Scientist: Which surface of the target does this nanobody cover?

Colleague: It covers a patch of helices and loops on a bacterial pyrimidine dimer DNA glycosylase, where aromatic and aliphatic side chains lie among charged ones. Every structure and binding outcome we discuss is a computer prediction, not a measurement.

Scientist: The target sequence is: MRLWHEKLLPHLPRQQLLGQHRECCALRGNSWGKPHSVVNYVFGYSRERLWSYHVRVMNEMERRGYRADRVWLDPGYRGKAATPFEPDWNEIQRLKEECVSSFVYPEHNDEYLAECLENLRSKEIIITIS

The starting nanobody is: QVQLVESGGGLVRPGGSLRLSCAASGSDVDFILLGWYRQAPGKQRELVARIAVGAPAFYADSVKGRFTISRDNAKNAVYLQMNSLKPEDTAVYYCNAFGGDSVTDVYWGQGTQVTVSS

Folding the sequences together gives this model.
Amino acid sequence: MRLWHEKLLPHLPRQQLLGQHRECCALRGNSWGKPHSVVNYVFGYSRERLWSYHVRVMNEMERRGYRADRVWLDPGYRGKAATPFEPDWNEIQRLKEECVSSFVYPEHNDEYLAECLENLRSKEIIITIS
Amino acid sequence: QVQLVESGGGLVRPGGSLRLSCAASGSDVDFILLGWYRQAPGKQRELVARIAVGAPAFYADSVKGRFTISRDNAKNAVYLQMNSLKPEDTAVYYCNAFGGDSVTDVYWGQGTQVTVSS
């Protein structure tokens, strides 16, 4: 389980994009806070920040004609098996303003991009970013 | 431009009832969330009730059984029926909407005063 570098979302093959959606759904639900070395940094931020990244995934899906269930646009939704929470609307607004000029996660830097590209290459997926 | 306009606030005795209304204007928008918050003097704004597309209504514990939220999807309007009002329900009530033209947009009304006093 990993979040692909945000810059890669427009370039991911269909399977990786749809997989990212499913992994975001799992992380927003019952996988939140479960230790995973690649995604532990996510749990150092708000749940709303994860939702902001998930919105970028769902926006790319919509651009390609794939449909995500609209309930996932609710920042407090955690899937059918988990109790939703009340969103912190101040956090939502702050994230909207912050992410105009930066990636959702500061950890999505050049080193992380290279790490993601190498992982994809090990699966025979080659992405060129200019 | 989306605007939320609340109405129906006022002064009422304990045990009385009020019905709050909130109408969205400015665009034909299908909101993901509609709800009511309230803020008493010196306190933080708190969730009272909310309703999402395709989900049962949610209520704060302090209002369960006394308040009922409903929505009119055709009008993008939300209502709060408040029964068995108590002095601790005294607050400014705010309409809230999320997921308008941008799926990340949050909207707040200007508020309507509800005062419960003997």

Both are numbered sequentially, not by an antibody scheme. How do they meet?

Colleague: The binder's Leu33, Phe98, Val106 and Trp108 gather around target Trp89, and its Tyr37 hydrogen bonds to target Glu86 and Trp89. Binder Asp30 and Asp105 form salt bridges with target Arg70 and Lys96, respectively.

Scientist: Is binding lower or higher after R50K/V53T?

Colleague: Much lower, by prediction. In the binder's CDR2, Arg50 hydrogen bonds to the backbone of target Phe85, while Val53 grazes target Val71. The candidate has no reliable pose. The shorter lysine may miss that bond, but the polar threonine could also contribute.

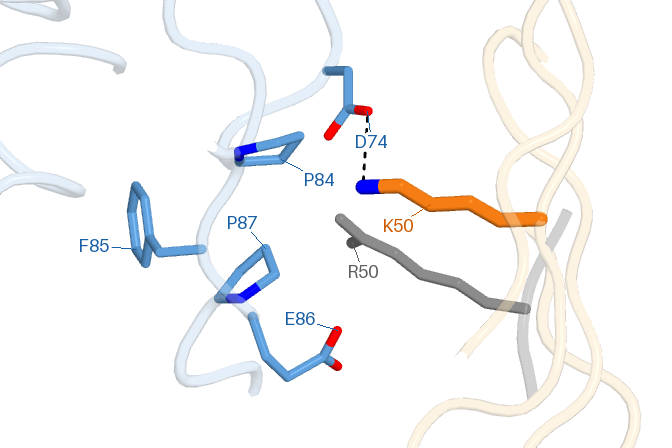
R50K is shown near target Asp74, Phe85 and Glu86, with the old side chain gray, the new one orange and target residues blue. Here and below, any dashes link polar atoms that lie close in one sampled model; the text follows the consensus of the predictions, so the two can differ.

Scientist: Is I32Q/N96K expected to keep, gain or lose binding?

Colleague: It is likely to lose binding. Binder Ile32 in CDR1 rests against target Leu73 and Asp74, and Asn96 in CDR3 just brushes target Trp89. With both replaced, the binder's placement is uncertain. Either losing a nonpolar contact or putting a charge beside the tryptophan might be responsible.

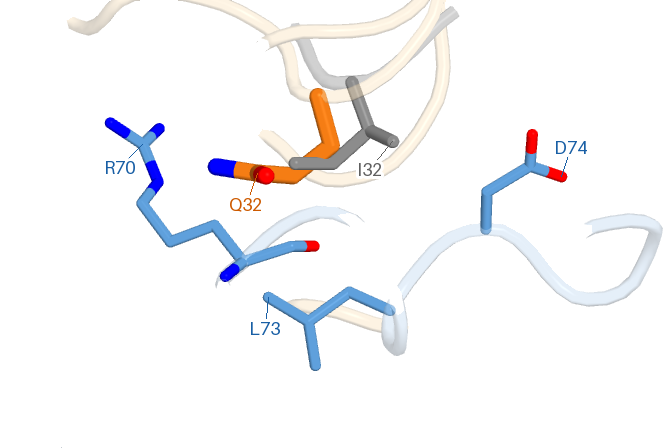
I32Q is shown with target Arg70, Leu73 and Asp74.

Scientist: Compared with the best design so far, does F98W/T104M improve binding?

Colleague: No, predicted binding declines sharply. In the binder's CDR3, Phe98 lies against target Trp51, Pro75 and Trp89, and Thr104 against Trp51 and Lys96. Both replacements are larger, so crowding is plausible, though there is no trustworthy pose to show it.

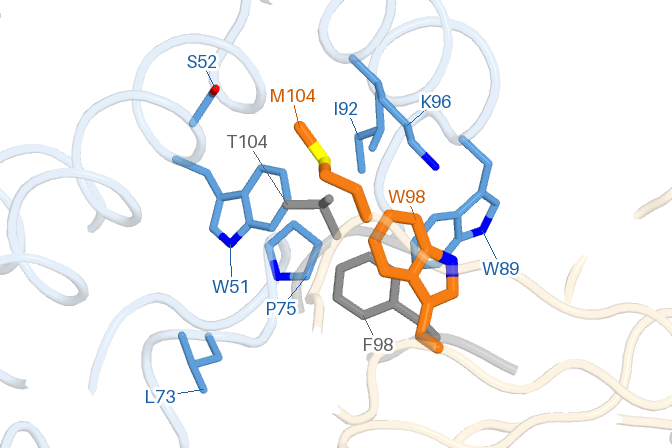
F98W/T104M is shown with target residues including Trp51, Pro75, Trp89 and Lys96.

Scientist: What's the binding verdict on L33F/T104V?

Colleague: Unfavorable, with far weaker modelled binding. Binder Leu33 in CDR1 contacts target Asp74 and Trp89, where a rigid ring may not fit. Valine keeps the shape of binder Thr104 but removes its hydroxyl. No dependable complex emerges, and the two effects cannot be separated.

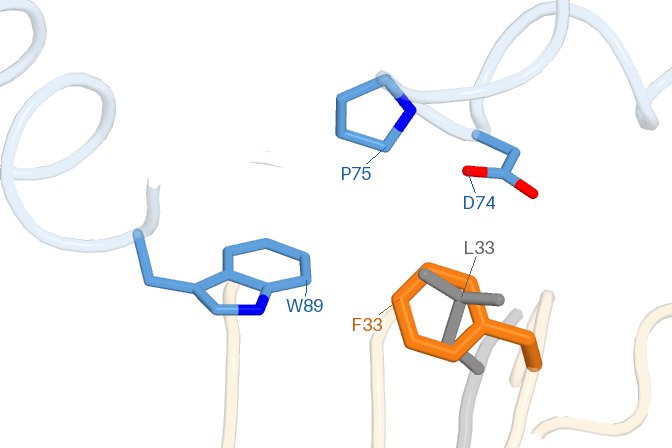
L33F is shown with target Asp74, Pro75 and Trp89.

Scientist: Would I32M/D105N be a stronger or a weaker candidate?

Colleague: Much weaker, the prediction suggests. Neutral asparagine cannot keep the salt bridge from binder Asp105 to target Lys96, and methionine is more flexible than the isoleucine lying against target Leu73. The lost charge is a reasonable suspect, but the new contacts are uncertain.

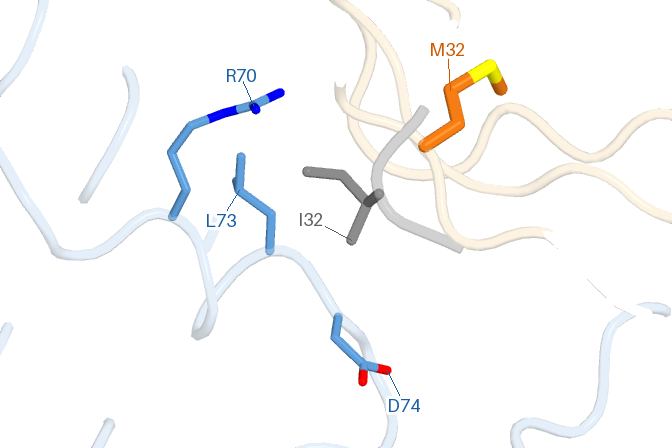
I32M, laid onto the earlier design's pose, is shown with target Arg70, Leu73 and Asp74.

Scientist: Is D30W worth synthesizing if my goal is tighter binding?

Colleague: No, it is predicted to bind worse. Binder Asp30 in CDR1 pairs with target Arg70, whereas tryptophan finds no lasting contact. The substitution apparently gives up a charge pair and gets nothing back.

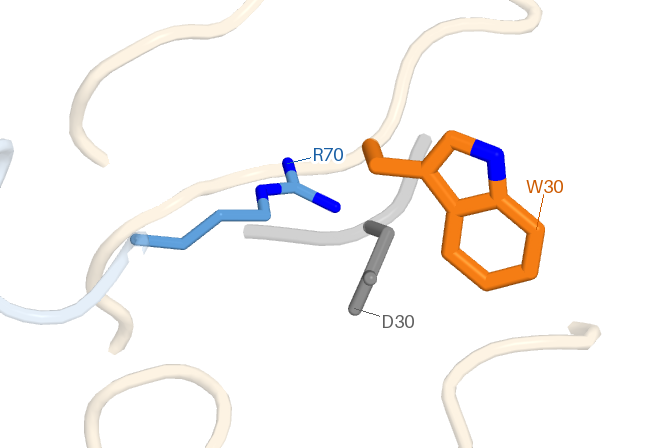
D30W is shown with target Arg70.

Scientist: Does I32H/D105L make binding lower or higher?

Colleague: Computed binding is far lower, and the pose is unresolved. Histidine brings a polar ring to the binder position touching target Leu73 and Asp74, while leucine removes the charge facing target Lys96. Both candidates lacking Asp105 fare badly, but both also alter Ile32.

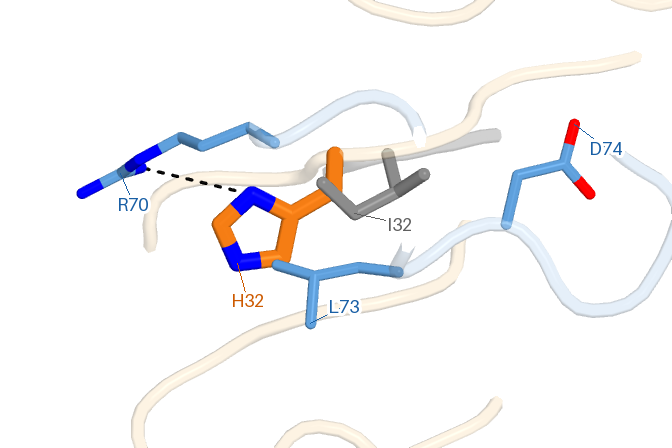
I32H is shown with target Arg70, Leu73 and Asp74.

Scientist: Should I expect I32V to keep, gain or lose binding?

Colleague: It is expected to keep it. Valine touches target Leu73 and Asp74 as isoleucine does, so a smaller branched, nonpolar side chain seems sufficient. With no clear gain, the starting nanobody remains the best design so far.

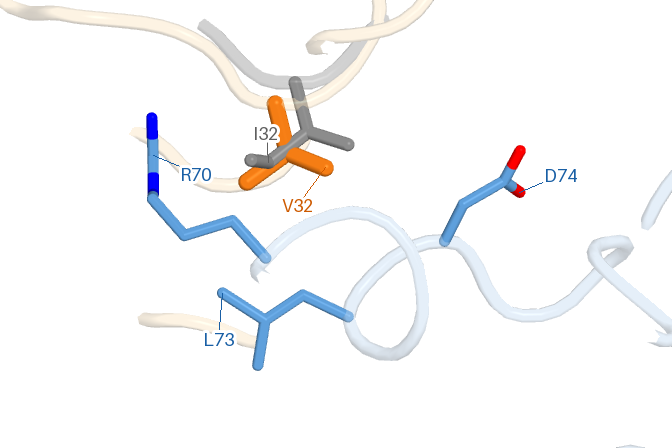
I32V is shown with target Arg70, Leu73 and Asp74.

Scientist: Does D30G/F98W improve on that design?

Colleague: No, modelled binding falls steeply, leaving no credible pose. Glycine cannot form the salt bridge to target Arg70, and tryptophan enlarges the binder's ring beside target Trp51, Pro75 and Trp89. Both candidates carrying F98W suffer heavily, which hints at limited room without isolating the cause.

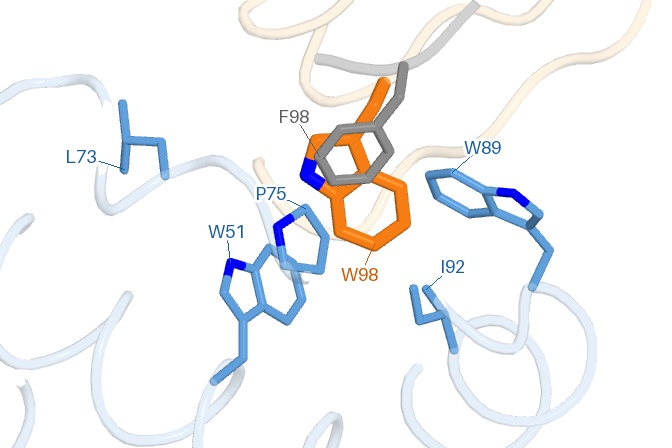
F98W is shown with target residues including Trp51, Pro75 and Trp89.

Scientist: What's the verdict on L33V?

Colleague: Favorable, with much stronger predicted binding. Binder Val33 keeps leucine's contacts with target Asp74 and Trp89. Binder Asn96 now hydrogen bonds to Trp89 and rests against it, although Thr104 loses touch with target Trp51. The shorter side chain may let the binder settle more closely around Trp89. This becomes the best design so far, and L33V is carried forward.

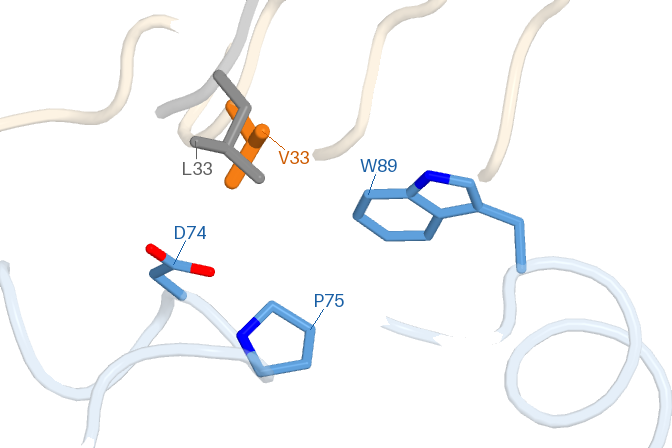
L33V is shown with target Asp74, Pro75 and Trp89.

Scientist: Would adding V106F make a stronger or a weaker candidate?

Colleague: Far weaker, as computed. Binder Val106 in CDR3 nestles against target Trp89 and Ile92, but phenylalanine meets Gln93 instead. Binder Val33 and Asn96 also lose their contacts with Trp89, including the hydrogen bond. The bulky ring seems to disrupt the whole cluster.

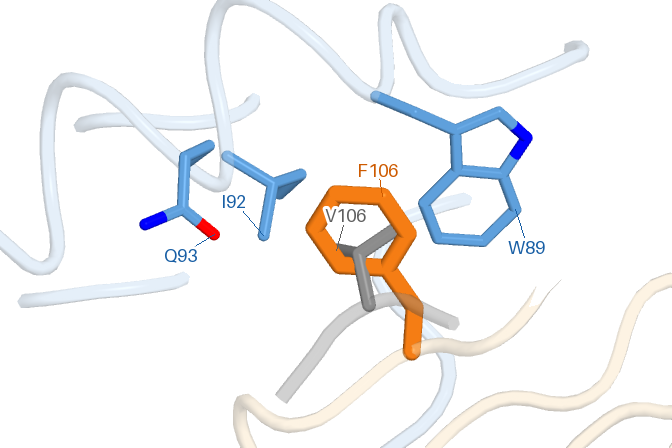
V106F is shown with target Trp89, Ile92 and Gln93.

Scientist: Is A52F worth making for tighter binding?

Colleague: No, it is expected to bind much worse. Binder Ala52 in CDR2 only skims target Asp74, and with phenylalanine the binder cannot be placed reliably. A light contact need not mean there is space for a ring, particularly beside a charged group.

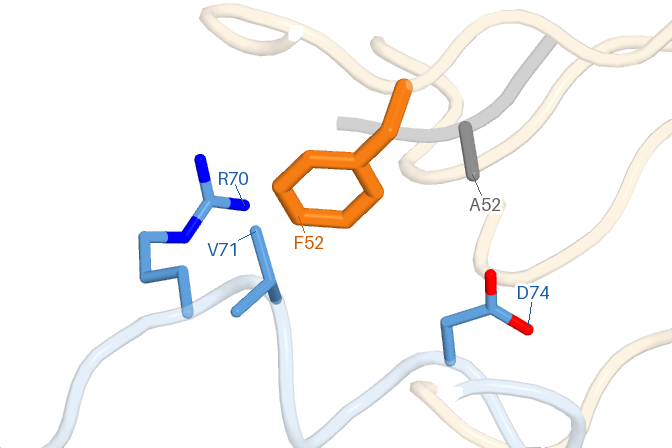
A52F is shown with target Arg70, Val71 and Asp74.

Scientist: Is binding lower or higher after F98V?

Colleague: Much lower, by prediction. In the best design so far, binder Phe98 touches target Trp51, Pro75, Trp89 and Ile92. Valine yields no convincing pose, probably because it is too small to span that broad nonpolar surface.

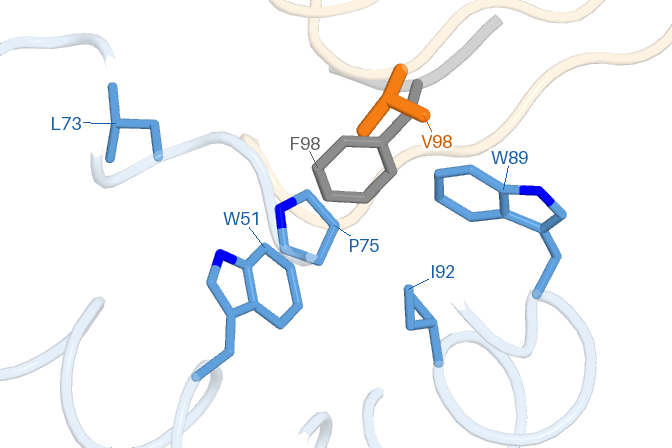
F98V is shown with target residues including Trp51, Pro75, Trp89 and Ile92.

Scientist: Is V106S expected to keep, gain or lose binding?

Colleague: It is predicted to lose a great deal. Serine puts a small polar group where binder Val106 covers target Trp89 and Ile92, and the pose becomes uncertain. Taken with V106F, this suggests that the position needs both nonpolar character and modest size.

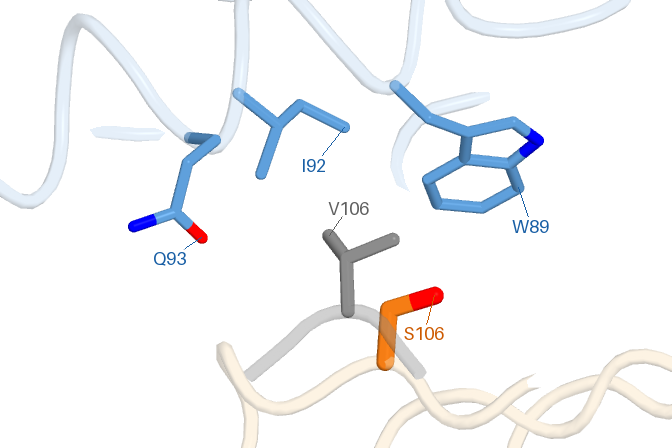
V106S is shown with target Trp89, Ile92 and Gln93.

Scientist: Against the best design so far, does V53I/T104L improve binding?

Colleague: Yes, predicted binding improves. Binder residue 53 shifts its contact from target Arg70 to Val71, and residue 104 from target Lys96 to Trp51 and Val55. Binder Val103 gains a backbone hydrogen bond to Lys96 while leaving target Leu73. Binder Phe98 also loses target Ile92, and Arg50 loses a salt bridge that it makes with target Asp74 in the L33V design. Better matching of nonpolar side chains may outweigh those losses, though neither substitution can be credited alone. Both are carried forward.

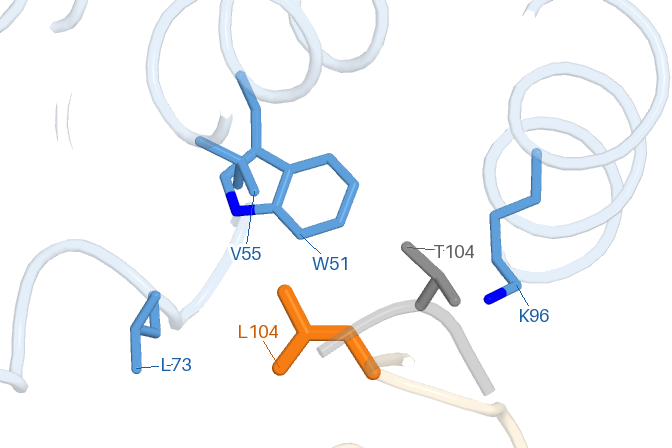
T104L is shown with target Trp51, Val55, Leu73 and Lys96.

Scientist: What's the binding verdict on G100R?

Colleague: Indifferent, with no real change in modelled binding. Neither glycine nor arginine at this CDR3 position holds a contact with the target, so the added charge seems to find no partner. The backbone hydrogen bond from binder Val103 to target Lys96 disappears at little apparent cost. The substitution is not kept.

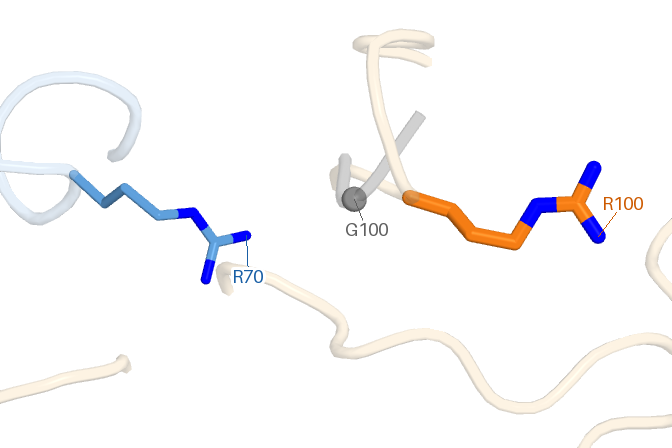
G100R is shown with target Arg70.

Scientist: Which design is best overall?

Colleague: The one carrying L33V/V53I/T104L. It has a confidently modelled interface and is predicted to bind far better than the starting nanobody.

Its sequence is: QVQLVESGGGLVRPGGSLRLSCAASGSDVDFIVLGWYRQAPGKQRELVARIAIGAPAFYADSVKGRFTISRDNAKNAVYLQMNSLKPEDTAVYYCNAFGGDSVLDVYWGQGTQVTVSS

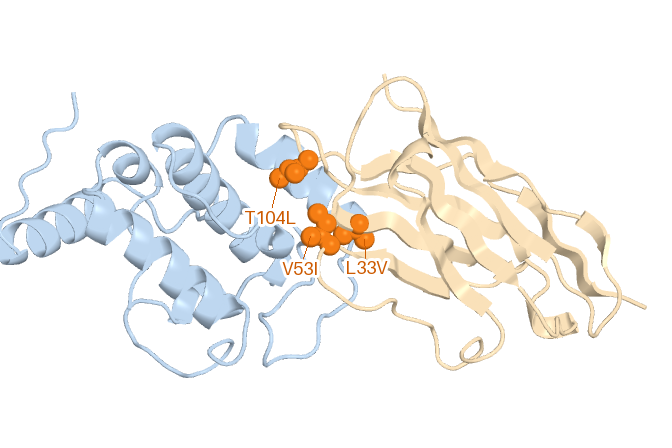
The whole final complex is shown with the target pale blue, the binder pale orange and the side chains of L33V/V53I/T104L as orange spheres.

Scientist: What does this target want from a binder?

Colleague: The predictions favor a close fit around target Trp89. The binder supplies it with compact valines at 33 and 106, a phenylalanine at 98 that also reaches target Trp51 and Pro75, and a hydrogen bond from Asn96. Its framework takes part too, with Tyr37 and Trp108 against Trp89, and Tyr37 and Leu47 against target Glu86, though no candidate varies these.

Around that center, they favor aliphatic binder residues: isoleucine or valine at 32 beside target Leu73 and, as a pair, Ile53 on target Val71 with Leu104 on target Trp51 and Val55. Binder Asp105 appears worth keeping opposite target Lys96, although it is never changed alone. Aspartate also does better than tryptophan at binder position 30, even though its salt bridge is not among the final contacts.

They argue against phenylalanine at binder positions 52 and 106, serine at 106, and shrinking Phe98 to valine. Larger rings at 33 and 98 look unfavorable too, but that evidence comes only from paired substitutions. Near target Trp89, the predictions favor side chains of matching size over added bulk.